User: The target is a bacterial FHA domain-containing protein.

Target sequence: MAHRYKLGKGETCSLLVEEESISPEHAVFIDCGDYLRIEDISKNGTYLVRHSVRRRLTKHVIEPLRNDDVLFFGYMDQAFDVHEIFSQIKAMRLPVGSQRVRCGVHGIIHMENKRCPLCPP

Starting minibinder: GKRLRLAKKTLKMFRAAVKAAGKDIDVLKYIHAQLNFYYNNEVRKAKRKGASKEVLKVLAKTKKLLGEIEALIAKNEAEEAAANQ

Here is the predicted structure of the unmutated complex.
């Protein structure tokens, strides 16, 4: 089963980036085991640099990423190396059969049968 | 400002997540990874755009929390290894 990781400035994002031009939910990374796919869902765009060619990703279209790809989100001048994002996602993997879920409001991981600690009772 | 308020809110959220994780090594590792990604981005932003003294103090507390999570993971891993002897 492929797990999805949101990048953005919203509280539901696993990859939290606090920048003005970033959408609350900006992009979704799909962990395919030995590579990532990406879906841009942003207002201001996601930009891929591959072999020194820069292009804007098509919104809502899932594309494969390569380890030597570089991403830019919105109008940020900060480069994000795909291999570093992939390493980050690998560190965030949960064991197979885990009964842990991420709170849809607060992004906190908690047991499936327990309430998010930040949600009201 | 807004940057300071968001930094404080983020730190509060991760402190609550660590408390909720208890001794769960896998959840603690997830929280650490998530917080580390956020922290590294905030440090890069501070270097690029500067940051107020108050924001830098909150980032220092965020780094301290990363260290605390690392210590909790190490302690829990050692206890688990000892239990398997």
């Amino acid at each position: 089963m492929a797990h999805r990781y949101k990048l953005g400035k919203g509280e539901t994002c696993s990859l939290l980036v606090e920048e003005e031009s970033i959408s609350p939910e900006h992009a979704v990374f799909i962990d395919c085991g030995d590579y990532l796919r990406i879906e841009d869902i942003s207002k201001n765009g996601t930009y891929l640099v591959r072999h020194s060619v820069r292009r804007r990703l098509t919104k809502h279209v899932i594309e494969p990423l390569r380890n030597d790809d570089v991403l830019f989100f919105g109008y940020m001048d900060q480069a994000f190396d795909v291999h570093e994002i992939f390493s980050q996602i690998k560190a965030m993997r949960l064991p197979v059969g885990s009964q842990r879920v991420r709170c849809g409001v607060h992004g906190i991981i908690h047991m499936e049968n327990k309430r998010c600690p930040l949600c009201p009772p | 400002g807004k940057r300071l308020r968001l930094a404080k809110k983020t730190l509060k959220m991760f402190r609550a997540a660590v408390k909720a994780a208890g001794k769960d090594i896998d959840v603690l590792k997830y929280i650490h990874a998530q917080l580390n990604f956020y922290y590294n981005n905030e440090v890069r932003k501070a270097k690029r755009k500067g940051a107020s003294k108050e924001v830098l103090k909150v980032l220092a507390k965020t780094k301290k929390l990363l260290g605390e999570i690392e210590a909790l993971i190490a302690k829990n891993e050692a206890e688990e290894a000892a239990a398997n002897q």

All structures and binding effects here are computed, and however plausible they seem, none is a measurement.

What happens with K29Y and Y30H, in the binder's second helix?

Expert: This variant ranks lower than the starting design. K29 only grazes target A91, and Y29 finds no lasting partner. Y30 hydrogen-bonds to target S14 and rests against M92, L94 and I109. H30 keeps M92 and I109 and bonds to R102, but loses S14 and L94. The smaller ring may fill this site less well, though either substitution could be responsible.

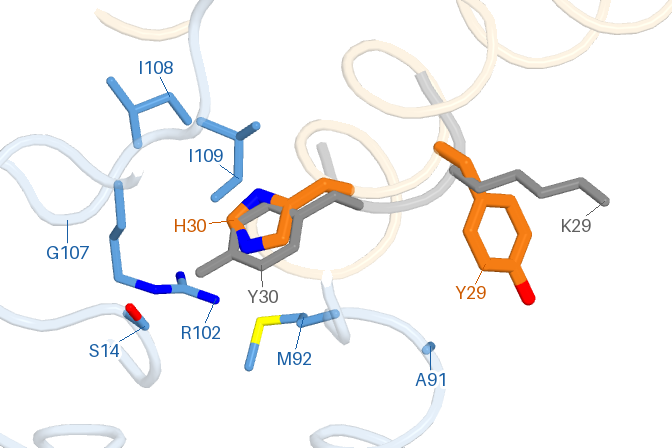
Y30H and K29Y near target S14, M92, R102 and I109, with old side chains in gray, new ones in orange and target residues in blue. The close-ups each come from a single predicted structure, whose polar contacts are dashed; the description keeps to bonds found in a majority of the models.

User: What about F37E, further along that helix?

Expert: It is a far poorer predicted binder than the running best, still the starting design. F37 nestles among target L15, L16, V17 and Q88, whereas with glutamate the binder cannot be placed reliably. Burying a charge in this largely nonpolar patch is probably very costly.

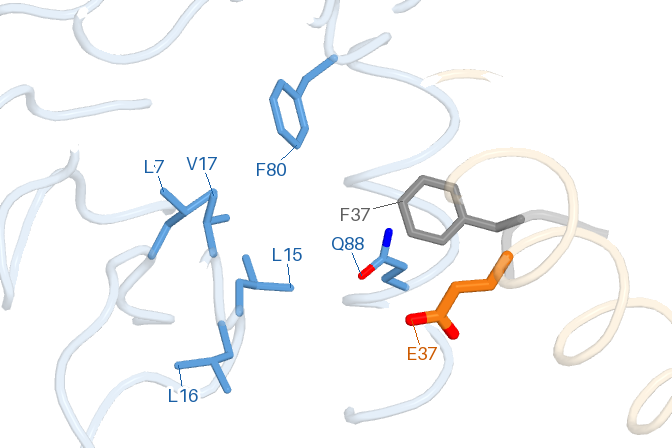
F37E with target L15, L16, V17, F80 and Q88.

User: And Y30M on its own?

Expert: Y30M is expected to hurt. Methionine still touches target L94 and I109, but gives up M92 and the hydrogen bond to S14. Binder Q34 also loses its bond to the target's C13 backbone, and binder F37 its contact with L16. Tyrosine's rigid ring and hydroxyl may help seat the whole helix.

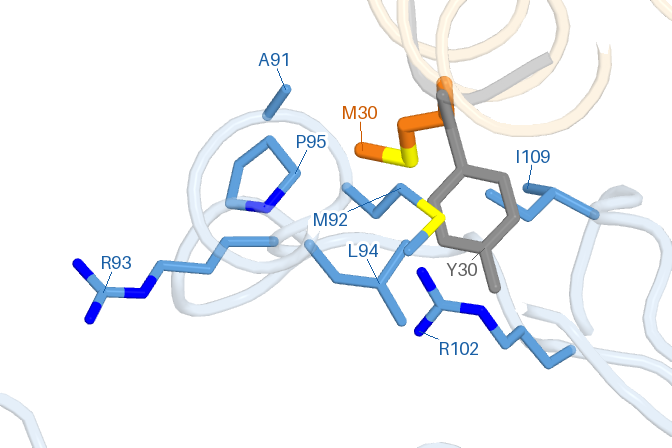
Y30M with target M92, L94, R102 and I109.

User: How does D24Q with Q34F fare?

Expert: The pair scores below the running best. In the loop before the second helix, D24 forms a salt bridge with target R100, which neutral Q24 does not engage. On the helix, F34 lies against target C13, S14 and L16, but cannot make glutamine's hydrogen bond to the C13 backbone. Either lost polar interaction could explain the drop.

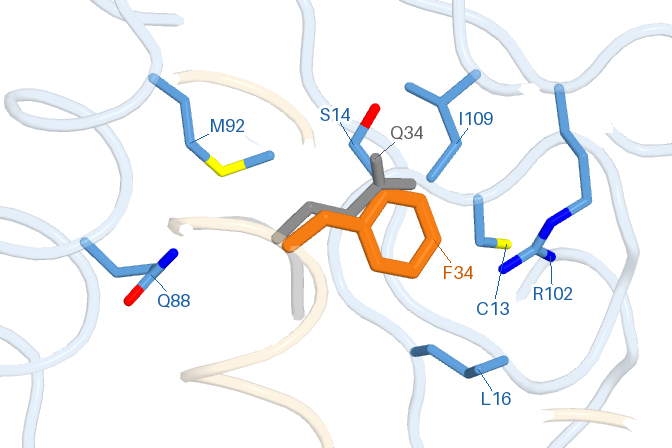
Q34F with target C13, S14, L16 and M92.

User: What does A17I do in the first helix?

Expert: It ranks about level with the running best. A17 touches target I108, and isoleucine reaches L118 as well. There seems to be room for a larger nonpolar group, but little reward, so A17 stays.

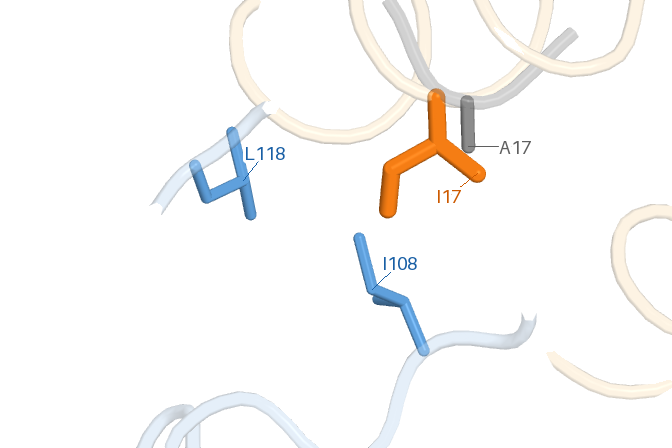
A17I with target I108 and L118.

User: And D24S, back in the loop?

Expert: This is a poorer predicted binder. Serine hydrogen-bonds to target R100, but the salt bridge is gone. Binder A17 also loses target I108, and binder Y30 and Q34 lose their hydrogen bonds to S14 and the C13 backbone. As a lone substitution, it suggests that the negative charge helps hold the binder in position.

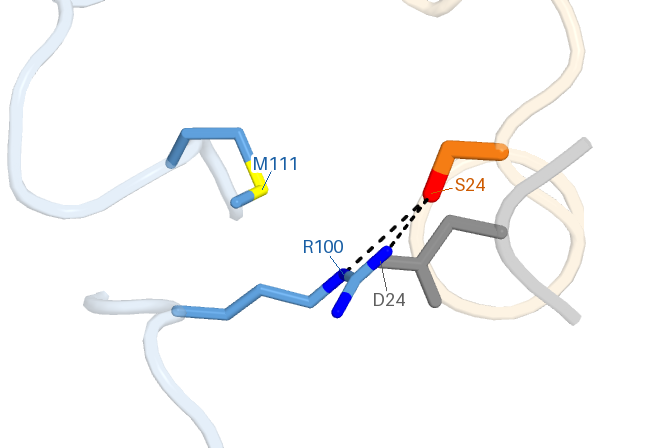
D24S with target R100 and M111.

User: What about Q34E and E42W, both in the second helix?

Expert: Together they are expected to hurt. E34 merely brushes target S14, Q88 and I108, and loses the C13 backbone bond, perhaps because glutamate lacks glutamine's hydrogen-bond donor. E42 has only marginal contact with target E18, and W42 settles against nothing. Binder R48 and K49 also lose their salt bridges to target E19. The blame cannot be assigned to one substitution.

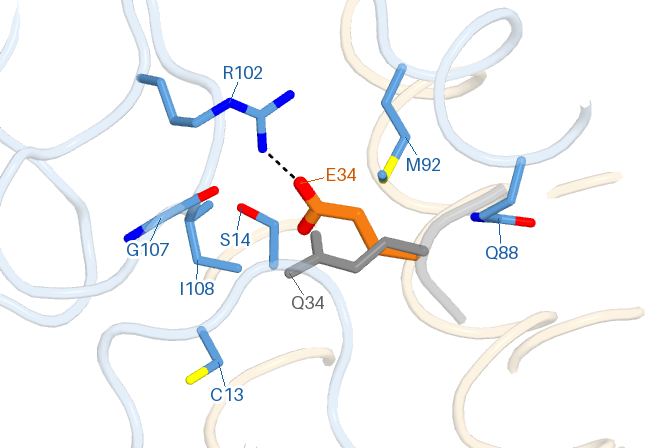
Q34E with target C13, S14, Q88 and I108.

User: How do Y30V and F37P turn out?

Expert: This variant ranks far lower, and no trustworthy bound arrangement emerges. It removes both the ring against target M92, L94 and I109 and the ring against L15, L16 and V17. Valine is much shorter than tyrosine, and proline tends to break a helix, so both plausibly contribute.

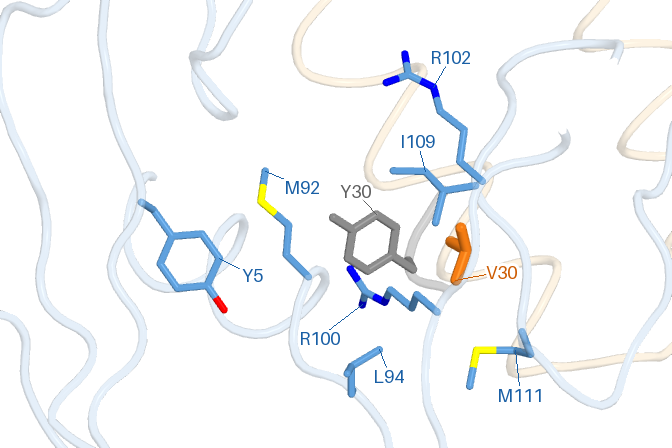
Y30V with target M92, L94, R102 and I109.

User: And A33E with R44K, on the same helix?

Expert: They score below the running best. E33 keeps alanine's backbone hydrogen bond to target Q88 and its contact with A91, and adds another bond to Q88. K44 only skims target Q78, which R44 leans against, and binder N41 loses contact with target F80. Those losses may outweigh the new bond, but the two effects are not separated.

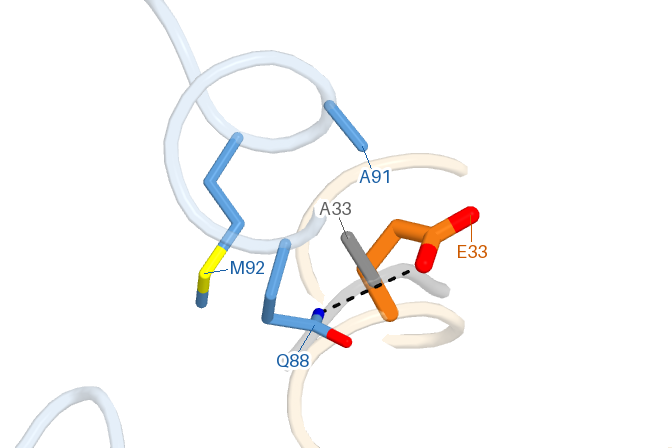
A33E with target Q88, A91 and M92.

User: What about G1D at the N-terminus and R15K in the first helix?

Expert: No real change is expected. Neither position engages the target consistently, before or after, which probably explains the tolerance. The starting design remains the running best.

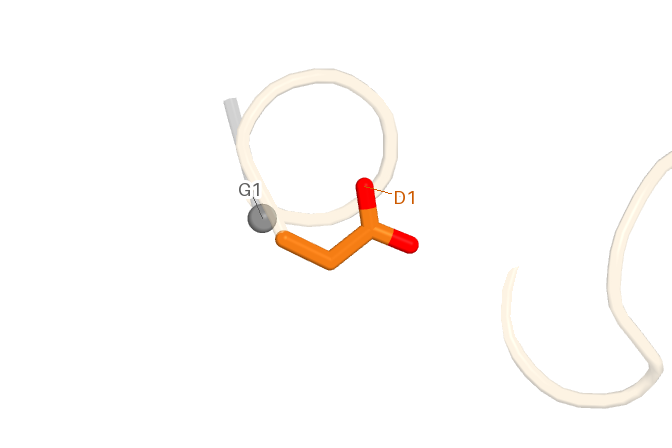
G1D, with no target residue near enough to be drawn.

User: And M13I, also in the first helix?

Expert: It scores about the same as the running best and is not kept. M13 touches target L118, and isoleucine retains that contact while adding E11. Trading one nonpolar side chain for another seems to matter little here.

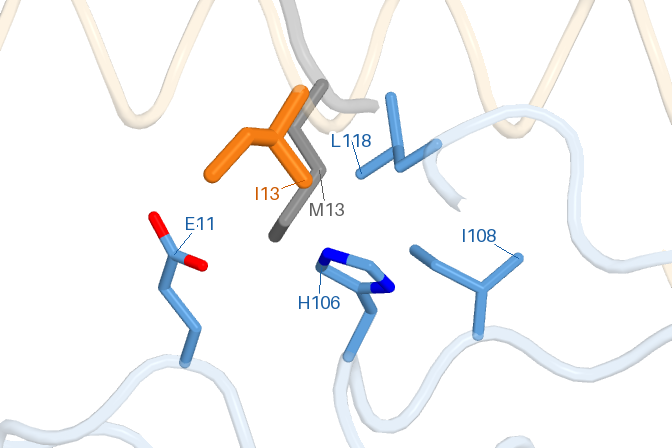
M13I with target E11, H106, I108 and L118.

User: What happens with D24A in the loop and D26R early in the second helix?

Expert: The result is a far poorer predicted binder. Both aspartates form salt bridges with target R100. A24 has no stable partner, and R26 keeps only the contact with target P95. Removing both acids while placing a positive charge near R100 probably turns attraction into repulsion.

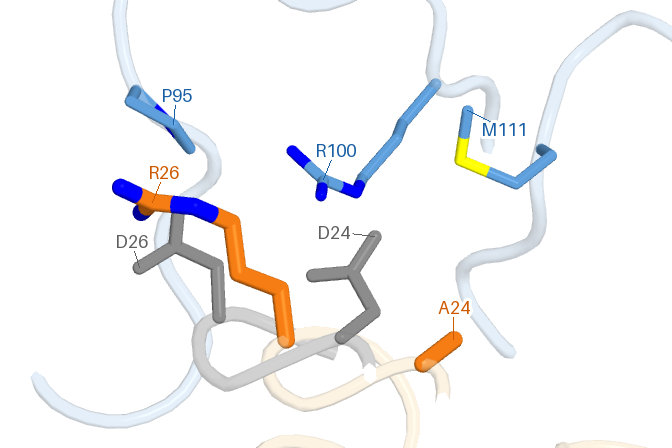
D26R and D24A with target P95, R100 and M111.

User: And D24W with V27L, in that same region?

Expert: This pair ranks lower. W24 lies against target R100 and M111 but forms no salt bridge. V27 touches target R100 and I109, while L27 keeps only I109. Bulk seems not to replace charge, consistent with the other substitutions at 24, although leucine may share the cost.

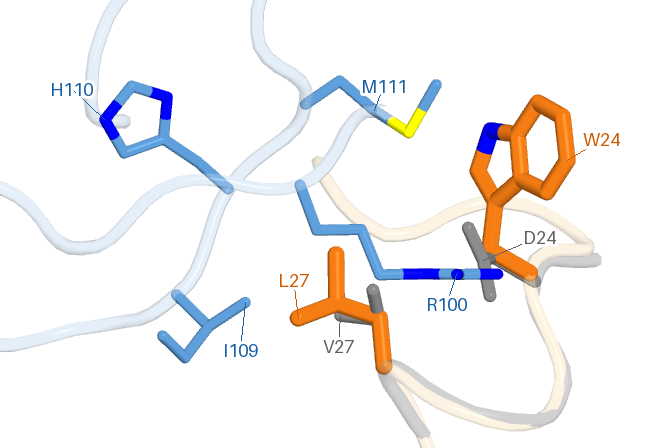
V27L and D24W with target R100, I109 and M111.

User: How does M13R fare?

Expert: M13R is expected to help, and this variant becomes the running best. Arginine gives up methionine's contact with target L118 and hydrogen-bonds to the backbone of E11. Binder Y38 also gains contact with target E18. Since isoleucine makes little difference here, the benefit probably comes from a long side chain that can donate hydrogen bonds to this target loop.

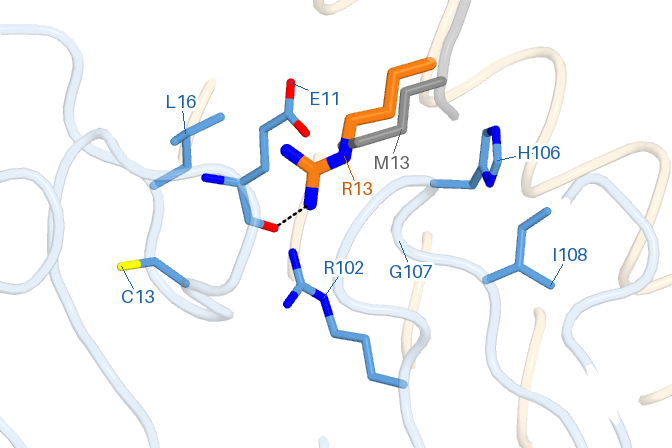
M13R with target E11, C13, H106 and I108.

User: On top of that, what do L6R in the first helix and N41V in the second do?

Expert: They score above the M13R variant, and both are carried forward. Position 6 only grazes target E18, as leucine or arginine. V41 loses asparagine's hydrogen bond to target Q78 but stays against F80, and binder R48 gains contact with target D77, including a backbone hydrogen bond. Valine may suit the aromatic F80, and arginine the acidic surface around E18, but neither can be credited alone.

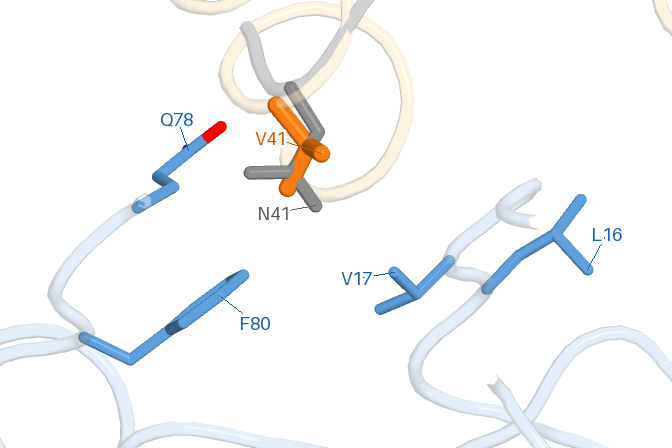
N41V with target L16, V17, Q78 and F80.

User: And R6P with R13H, both in the first helix?

Expert: This variant ranks lower than the running best. There, R13 rests against target E11 and hydrogen-bonds to the backbones of both E11 and H106. H13 touches L118 instead, probably lacking the reach for those bonds. P6 still just skims target E18 and may disturb the helix, so the cause is uncertain. Binder R44 also loses a salt bridge that it makes with target E84 in the running best.

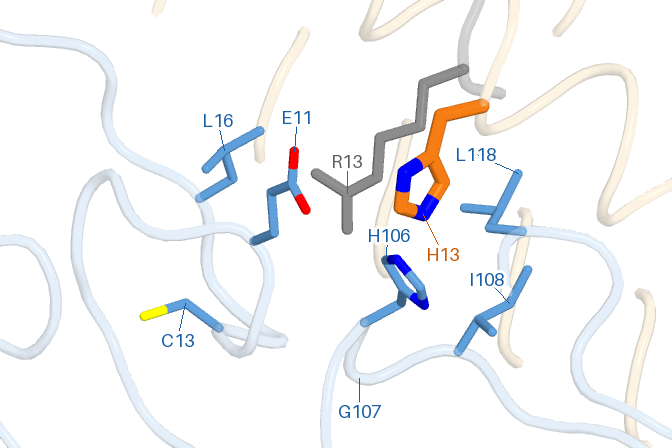
R13H with target E11, H106, I108 and L118.

User: Which design is best overall?

Expert: The one carrying L6R, M13R and N41V, a far better predicted binder than the start, with a confidently modelled interface.

Final sequence: GKRLRRAKKTLKRFRAAVKAAGKDIDVLKYIHAQLNFYYNVEVRKAKRKGASKEVLKVLAKTKKLLGEIEALIAKNEAEEAAANQ

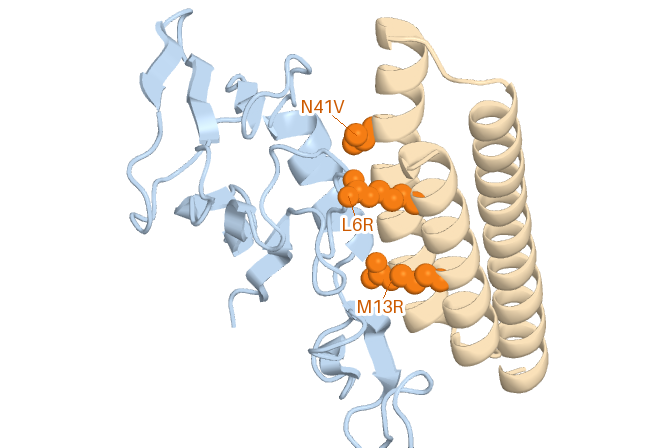
The final complex, with the target in pale blue, the binder in pale orange and side chains that differ from the start as orange spheres.

User: What does this target want from a binder?

Expert: The predictions favor two aromatic anchors on the second helix. F37 fills the patch formed by target L15, L16, V17 and F80, while Y30 covers target M92 and I109 and hydrogen-bonds to S14 and R102. Between them, they favor Q34, whose amide bonds to the target's C13 backbone, although it is only varied alongside other substitutions.

They also favor complementary charges at either end of that helix: acidic D24 and D26 for target R100, and basic R44, K45, R48 and K49 for target E84, E19 and D77. On the first helix, a long hydrogen-bond donor, R13, suits the backbones of target E11 and H106. Nonpolar V41 beside target F80 and basic R6 are favored as a pair.

The predictions argue against a charge at 37, smaller side chains at 30, removing the acid at 24 and, probably, a positive charge at 26 or proline within the helices. Swapping in isoleucine at 13 or 17 is expected to bring little.